The binder covers a surface of strands, loops and a neighbouring helix on a winged helix-turn-helix domain-containing protein from Burkholderia ubonensis.

Target sequence: MATNQHSIGTSKNFLLAVEGGDSTSIGANSNPRKYIINNTIEFNPRTRTISLISKPDPIFLAPITSRLFALFCAHPGEIIYRKFIMDEIWTRHGIVVSENTLTKAVSHLRGNLNSVGELACQIEALNRIGYIFVADVLALA

Starting binder, a 77-residue minibinder: PPFPPNMTLRELVRDYLAFYQAMAAAGGSFPPPDYDDYDDDDDDYGGSPYWRRRRRYYRRSLRYLAYRQIQLEELQQ

In silico complex, binder last:
Amino acid sequence: MATNQHSIGTSKNFLLAVEGGDSTSIGANSNPRKYIINNTIEFNPRTRTISLISKPDPIFLAPITSRLFALFCAHPGEIIYRKFIMDEIWTRHGIVVSENTLTKAVSHLRGNLNSVGELACQIEALNRIGYIFVADVLALA
Amino acid sequence: PPFPPNMTLRELVRDYLAFYQAMAAAGGSFPPPDYDDYDDDDDDYGGSPYWRRRRRYYRRSLRYLAYRQIQLEELQQ
Repeated sequence: MATNQHSIGTSKNFLLAVEGGDSTSIGANSNPRKYIINNTIEFNPRTRTISLISKPDPIFLAPITSRLFALFCAHPGEIIYRKFIMDEIWTRHGIVVSENTLTKAVSHLRGNLNSVGELACQIEALNRIGYIFVADVLALA
Repeated sequence: PPFPPNMTLRELVRDYLAFYQAMAAAGGSFPPPDYDDYDDDDDDYGGSPYWRRRRRYYRRSLRYLAYRQIQLEELQQ
């Protein structure tokens, strides 16, 4: 018996391969193209830039700083434990660091946010537990 | 407002954000950068003592509700 539909299966497999087979990760936790914070600041994790929407003069974030800010923007108003941050930013990338390294990275992030204006005081530390990002965050795909 | 707050952590975070925006709109300054290791309750924010006392209330309440939420999650195990 000859089959009539050789090309259809190939096209479906190609689409899955092009999308990386990880299309199931595109749900609510997909990688947003940018974040709008407090309706005043735009953060683009792909270009690693932050700027005021009203005065678009971006500053560039170091790769670690951008990754850290993306993690905060993904969890606004939530407790983010120190170990979870260290695992997501360093350990999953094969780098073992101290808790002091996290403290310095947050301080550096606060400095960048302060230089754009209006934001650094909203990263609240919980002594020995972690951090809360007190902000209104809109994620744009 | 009374302490301890009779609300959830999420509700306090919403109220704290609204307070911060109200302070900025009234011409209050941003808090200076602070150390992770210390409360900066005595920091001079500029502006009136009202804003300083209200921020202290929110920071204290944030810590209280965060610890309470952690304790409640441990009891659900």

The binder's two helices lie against target residues including I79, E124, I129, I132 and V134, while its connecting loop reaches target R110. Every structure and outcome here is computed, and none is measured in an experiment. Each mutant is compared with the reference, the best design up to that point. Substitution positions always belong to the binder.

Problem: Is predicted binding lost with F to P at position 30 and P to R at position 33?

Solution: Yes, it declines. In the loop, proline touches target E118 and C121 as phenylalanine does. Position 33 goes from having no stable partner to grazing target R110 and N114. Arginine near arginine may be unfavorable, but the substitutions are not separated.

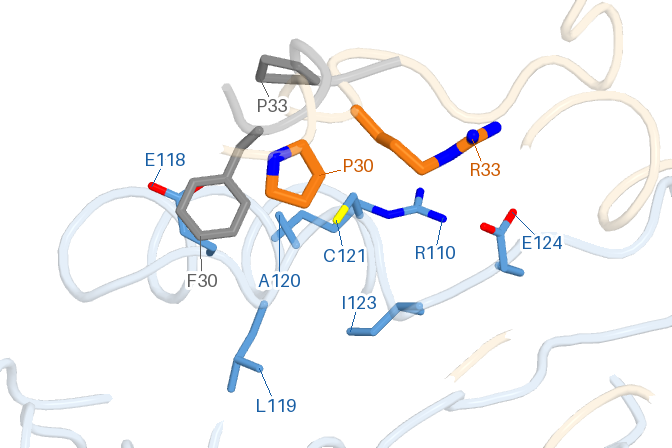
Substitutions at positions 30 and 33 near target R110, E118 and C121, with old side chains gray, new ones orange and target residues blue. Dashes in these pictures mark polar contacts in a single prediction; some don't hold up in repeat predictions, and the text doesn't count them.

Problem: Would L to Q at position 17 and Y to L at position 20 be a gain or a loss?

Solution: A predicted gain. On the first helix, leucine 17 lies against target A135 and D136; glutamine lies against V134 and A135 and hydrogen-bonds to N38. Position 20 keeps target Q122 and trades C121 for A120 and V134, a greasy patch suited to leucine. The binder shifts, and its Q21 also bonds to target N38. Either substitution could be responsible, and both enter the reference.

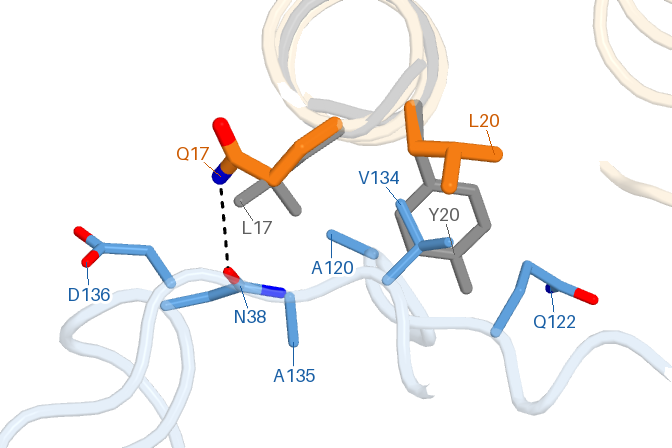
Substitutions at positions 17 and 20 near target N38, A120 and V134, with the old binder overlaid on the new pose.

Problem: Are A to P at position 25, L to Y at position 62 and E to L at position 73 an upgrade?

Solution: No, they are a steep predicted downgrade, with no reliable placement of the binder. Only position 62 has steady target partners in the reference, E124 and I132. Tyrosine may crowd them, or proline may disturb the first helix.

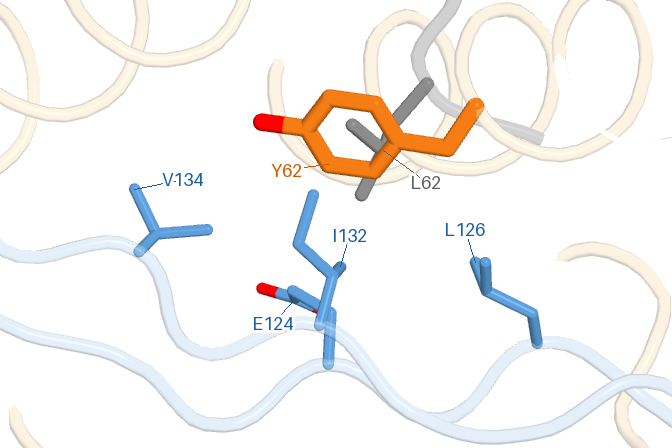
L to Y at position 62, near target E124 and I132.

Problem: Does the mutant with P to Y at position 33, R to H at position 55 and A to W at position 66 improve on the reference?

Solution: No, the prediction is a long step backward, and the complex is uncertain. In the reference, proline 33 rests on target R110, arginine 55 pairs with target E124, and alanine 66 sits against target I79 and L126. Tryptophan may not fit there, and histidine is a poor replacement for a positive charge.

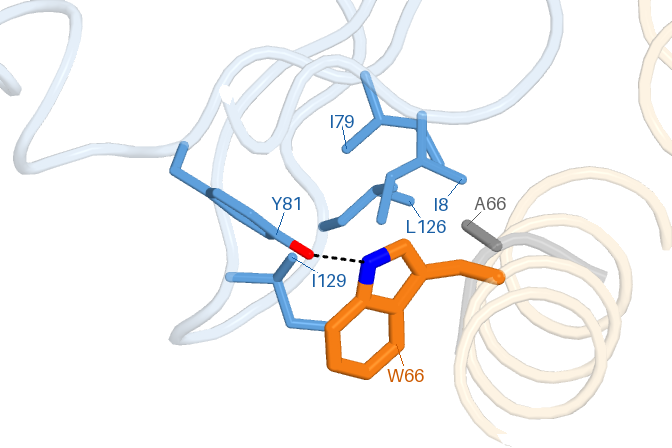
A to W at position 66, near target I79 and L126.

Problem: Is the mutant with Y to Q at position 16, Q to Y at position 17 and Q to H at position 69 a worse binder?

Solution: Yes, it is predicted to be much worse, with no convincing pose. The substitutions remove tyrosine 16, which covers target V134 and hydrogen-bonds to E124, and glutamine 17, which bonds to target N38. Position 69 only brushes target I79, so the first helix is the likelier cause.

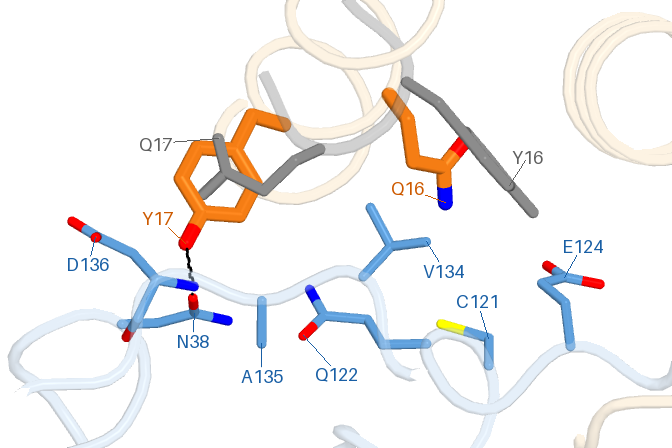
Substitutions at positions 16 and 17, near target N38, E124 and V134.

Problem: Do A to Y at position 25 and R to Y at position 59 bring an improvement or a regression?

Solution: A large predicted regression. Position 25 stays off the target. On the second helix, position 59 exchanges its salt bridge with target E124 for a hydrogen bond to the backbone of A125. The binder shifts, and its Q21 leaves target N38. A neutral ring probably cannot replace the charge pair.

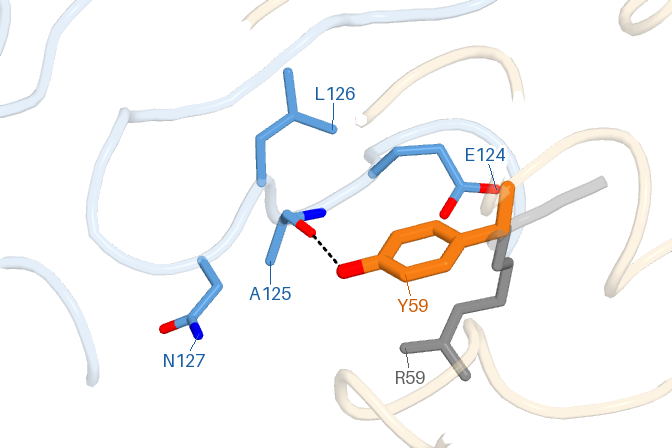
R to Y at position 59, near target E124 and A125.

Problem: Is binding lost with P to E at position 33 and Q to T at position 69?

Solution: Yes, modelled binding declines. Glutamate rests on target R110 as proline does, without forming a salt bridge, and threonine gives up a faint touch on target I79. The pose moves, but these small contact changes do not explain the loss.

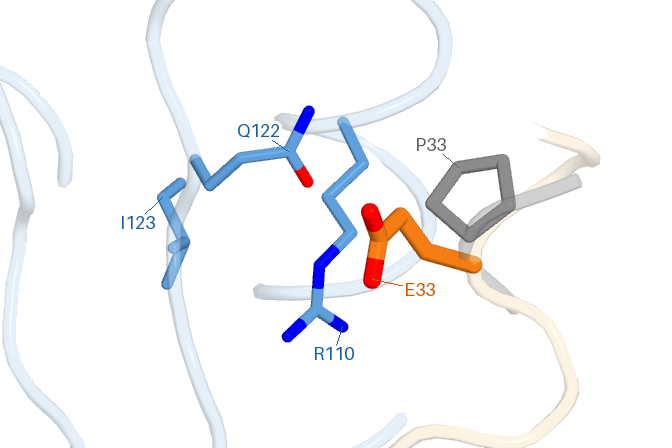
P to E at position 33, near target R110.

Problem: Would L to K at position 9, F to Y at position 30 and R to K at position 59 be a gain or a loss?

Solution: A computed loss. Lysine 9 keeps target I79 and bonds to E78 and the G77 backbone, but gives up I132. Tyrosine 30 sits more firmly on target L119, while lysine 59 touches target E124 without a salt bridge. In the shifted pose, the new polar bonds apparently fail to repay what is lost.

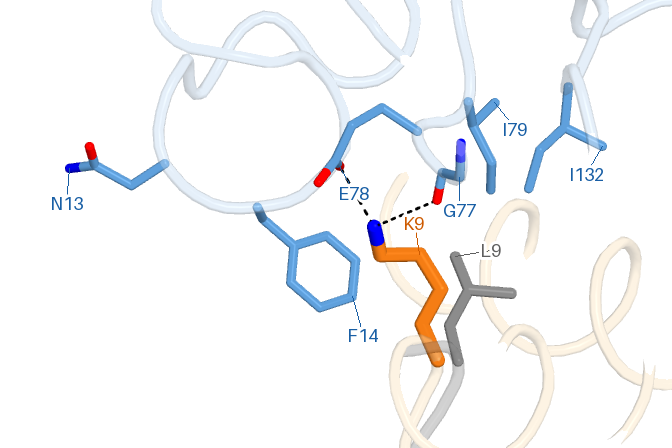
L to K at position 9, near target G77, E78, I79 and I132.

Problem: Are F to P at position 30, D to L at position 34 and E to R at position 74 an upgrade?

Solution: Yes, a predicted upgrade. Position 30 loses its light contact with target L119 and Q122, and position 74 stays clear. Aspartate 34 only skims target S107, whereas leucine lies along R110 and its backbone hydrogen-bonds to S107 and R110. As the pose shifts, binder P32 gains a backbone bond to target N114, and binder D36 bonds to target Y131. A better-seated loop is the likely explanation, though no substitution is isolated. All three join the reference.

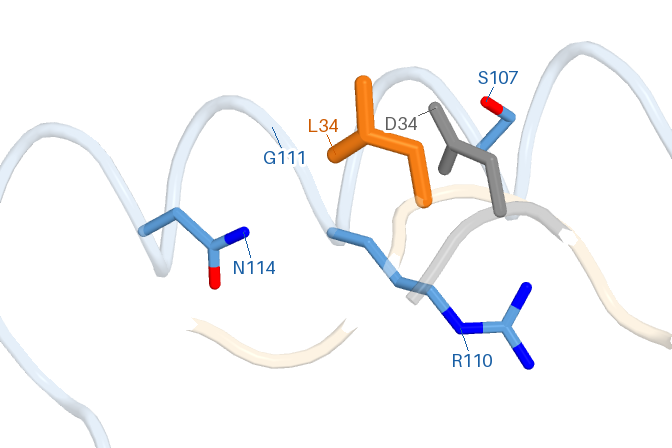
D to L at position 34, near target S107, R110 and N114.

Problem: Does the mutant with V to I at position 13, I to E at position 70 and E to I at position 73 improve on the reference?

Solution: No, it is predicted to fall far behind. Isoleucine 13 adds target I132 to its contact with G77, and position 73 remains marginal. Isoleucine 70 nestles among target I79, Y81 and I129; glutamate bonds to Y81 but loses I79. Placing a charge in this hydrophobic cluster is probably costly.

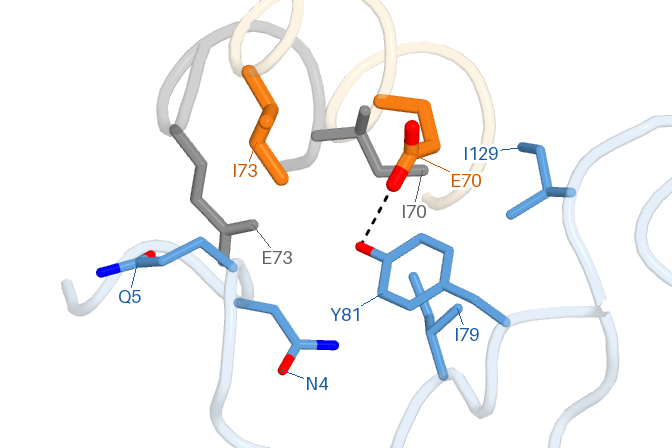
Substitutions at positions 70 and 73, near target I79, Y81 and I129.

Problem: Is the mutant with L to I at position 34, L to E at position 62 and Y to K at position 67 a worse binder?

Solution: Yes, far worse in the prediction, which cannot place it reliably. Glutamate 62 would put a negative charge beside target E124, and lysine 67 removes a ring from target I129. Isoleucine's branching might also disturb the loop at target R110.

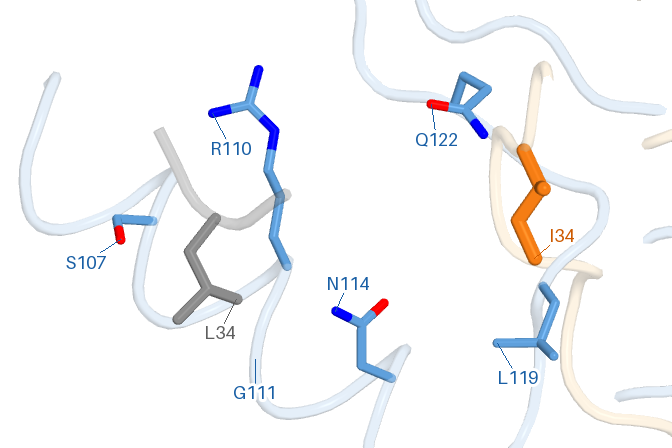
L to I at position 34, overlaid on the earlier pose near target S107 and R110.

Problem: Do P to R at position 33 and S to P at position 48 bring an improvement or a regression?

Solution: A predicted regression. Position 33 moves from the edge of target R110 onto Q122, and binder P32 loses its bond to target N114. Position 48 stays off the target. Proline 33 may help shape the loop, although proline 48 could act indirectly.

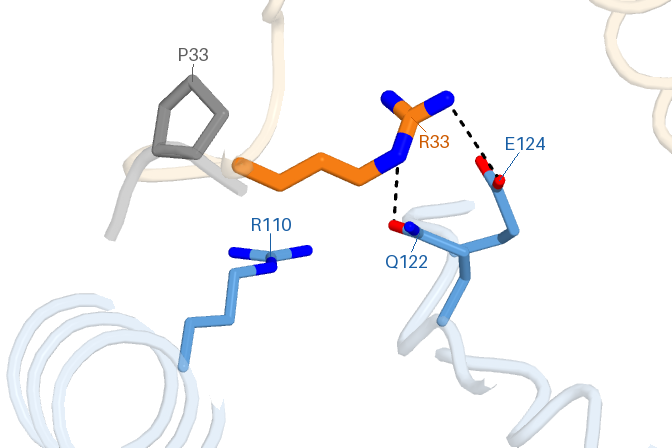
P to R at position 33, near target R110 and Q122.

Problem: Is binding lost with L to F at position 20, Q to G at position 21 and P to L at position 32?

Solution: Yes, it is expected to decline. Phenylalanine 20 adds target C121 and V134, and leucine 32 adds target R110 and L113, while glycine 21 loses light contact with target N38 and A120. The contacts do not account for the decline; glycine may loosen the helix.

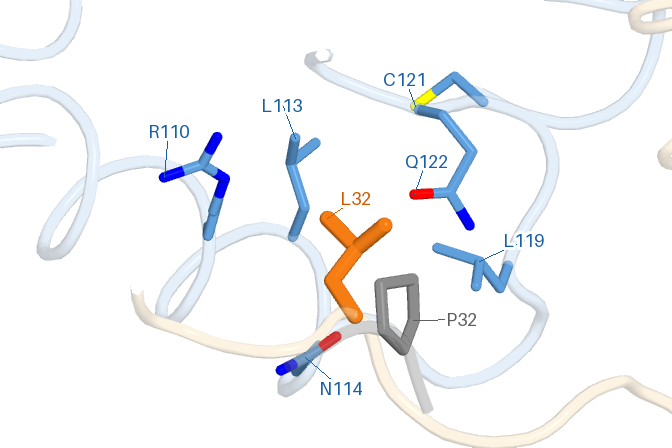
P to L at position 32, near target R110, L113 and N114.

Problem: Would Y to H at position 16 and Y to W at position 35 be a gain or a loss?

Solution: A heavy predicted loss, with no dependable pose. Tyrosine 35 merely grazes target R110, so suspicion falls on position 16. Histidine, like glutamine earlier, may be too short and polar to span target V134 and E124.

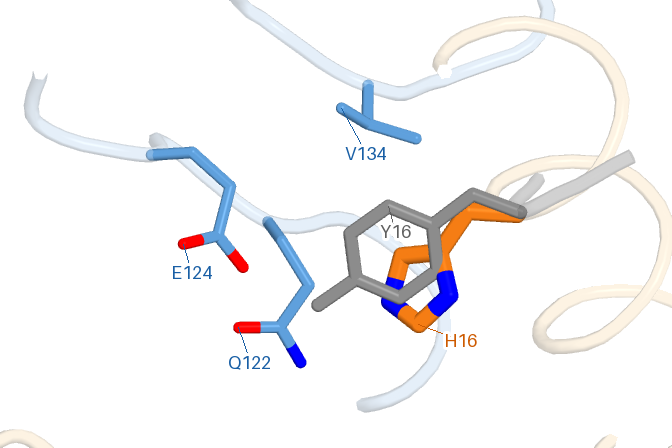
Y to H at position 16, overlaid on the earlier pose near target E124 and V134.

Problem: Are L to A at position 20 and S to A at position 29 an upgrade?

Solution: No, a severe predicted downgrade. Alanine 20 no longer reaches target A120 or Q122, and position 29 loses a slight touch on target L119. The binder shifts, pulling its Y16 off target E124 and V134. Leucine's bulk probably helps seat the first helix.

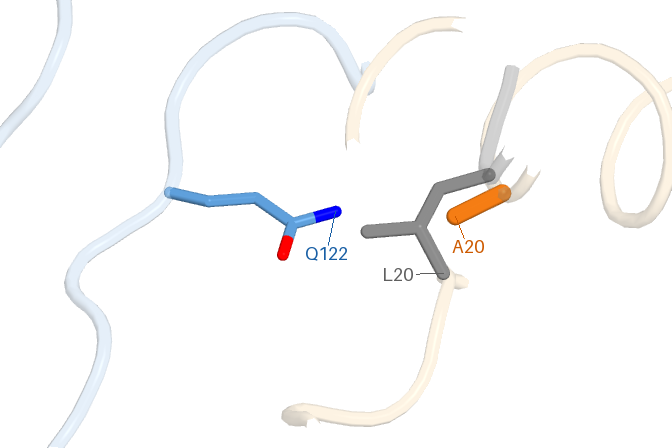
L to A at position 20 near target Q122, with the old binder overlaid on the new pose.

Problem: Does the mutant with L to M at position 9 and P to M at position 32 improve on the reference?

Solution: No, predicted binding is on par, and the reference stays. Methionine 9 keeps target I79 but loses I132. Methionine 32 preserves the backbone bond to target N114 and trades L119 for R110, L113 and C121. Both may be tolerated, or their effects may cancel.

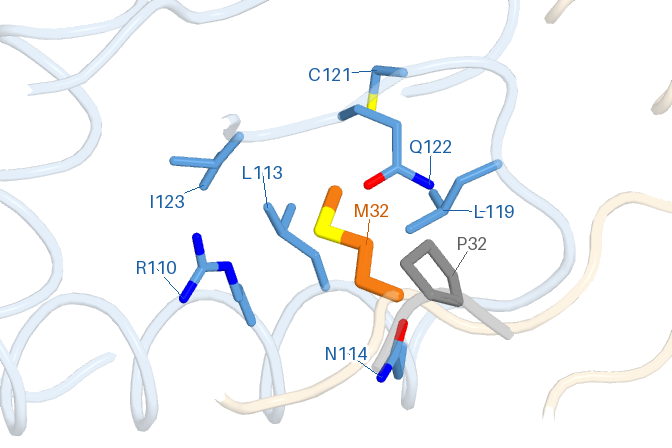
P to M at position 32, near target R110, L113 and N114.

Problem: Is the mutant with L to Q at position 9 and R to K at position 59 a worse binder?

Solution: Yes, much worse by prediction. Glutamine 9 keeps target I79 and exchanges I132 for a bond to the G77 backbone. Lysine 59 again makes no salt bridge with target E124, and the shifted loop loses target N114. Since methionine also gives up I132 in a mutant that holds level, polarity at position 9 or the missing salt bridge seems more to blame.

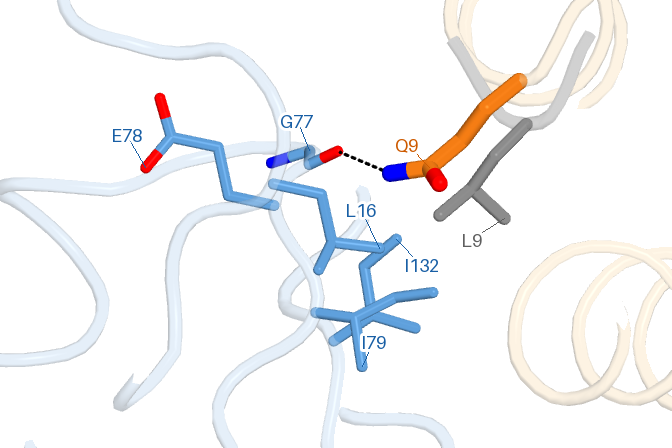
L to Q at position 9 near target G77, I79 and I132, with the old binder overlaid on the new pose.

Problem: Do L to R at position 62 and I to V at position 70 bring an improvement or a regression?

Solution: A major predicted regression, leaving the pose unresolved. Arginine might pair with target E124 but is a poor partner for I132. Valine would fill less of the space among target I79, Y81 and I129. Either could unseat the second helix.

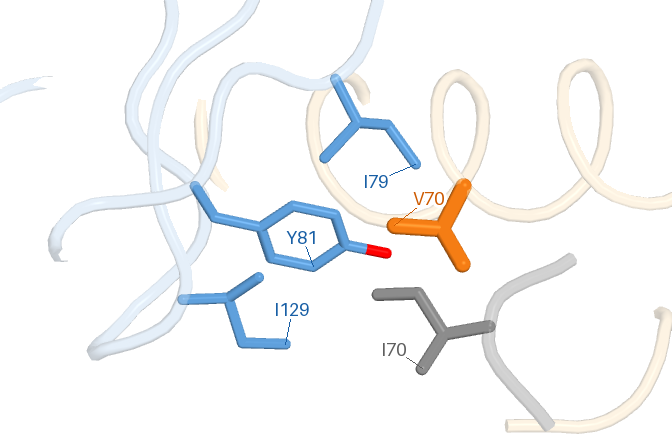
I to V at position 70, overlaid on the earlier pose near target I79, Y81 and I129.

Problem: Is binding lost with L to F at position 9, L to N at position 20 and L to R at position 34?

Solution: Yes, modelled binding falls sharply. Phenylalanine 9 keeps target I79 and I132, but asparagine 20 loses target Q122. Arginine 34 only brushes target R110, perhaps repelled, and its backbone bonds disappear. In the shifted pose, binder D36 loses its salt bridge to target R110, and a new one from binder D37 to target R82 apparently cannot compensate.

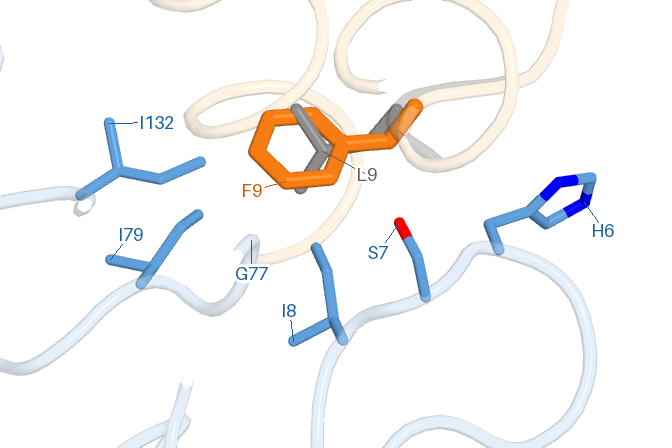
L to F at position 9 near target I79 and I132, with the old binder overlaid on the new pose.

The best design carries Q17, L20, P30, L34 and R74. Its modelled interface is confident, and it is predicted to bind far better than the start.

Final binder: PPFPPNMTLRELVRDYQAFLQAMAAAGGSPPPPLYDDYDDDDDDYGGSPYWRRRRRYYRRSLRYLAYRQIQLERLQQ

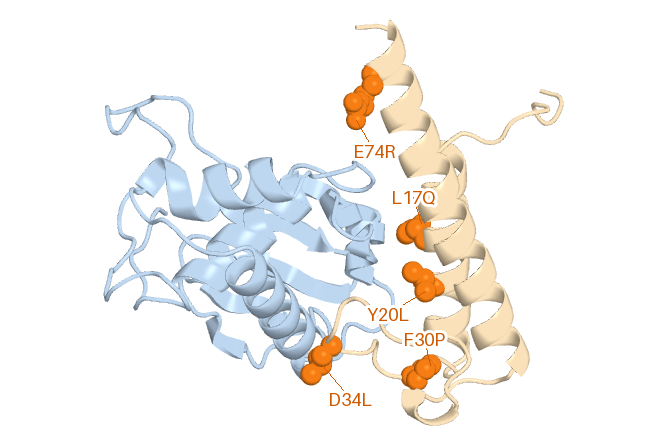
The final complex, with the target pale blue, the binder pale orange and side chains that differ from the start as orange spheres.

Because substitutions always come in groups, preferences at single positions are inferences. On the binder's first helix, the predictions favor a hydrophobic residue at 9 against target I79, tyrosine at 16 spanning target E124 and V134, and glutamine at 17 together with leucine at 20 beside target V134, A135, A120 and Q122. On the second, they favor arginine at 59 for target E124, then leucine at 62, a small alanine at 66, tyrosine at 67 and isoleucine at 70 over target I132, L126, I129, I79 and Y81.

In the loop, they favor backbone bonds from positions 32 and 34 to target N114, S107 and R110, with proline at 33, leucine at 34 and aspartate at 36 engaging target R110 and Y131. They disfavor charges on the hydrophobic patches, arginine near target R110, a small or polar residue at 20, and giving up the salt bridge at 59.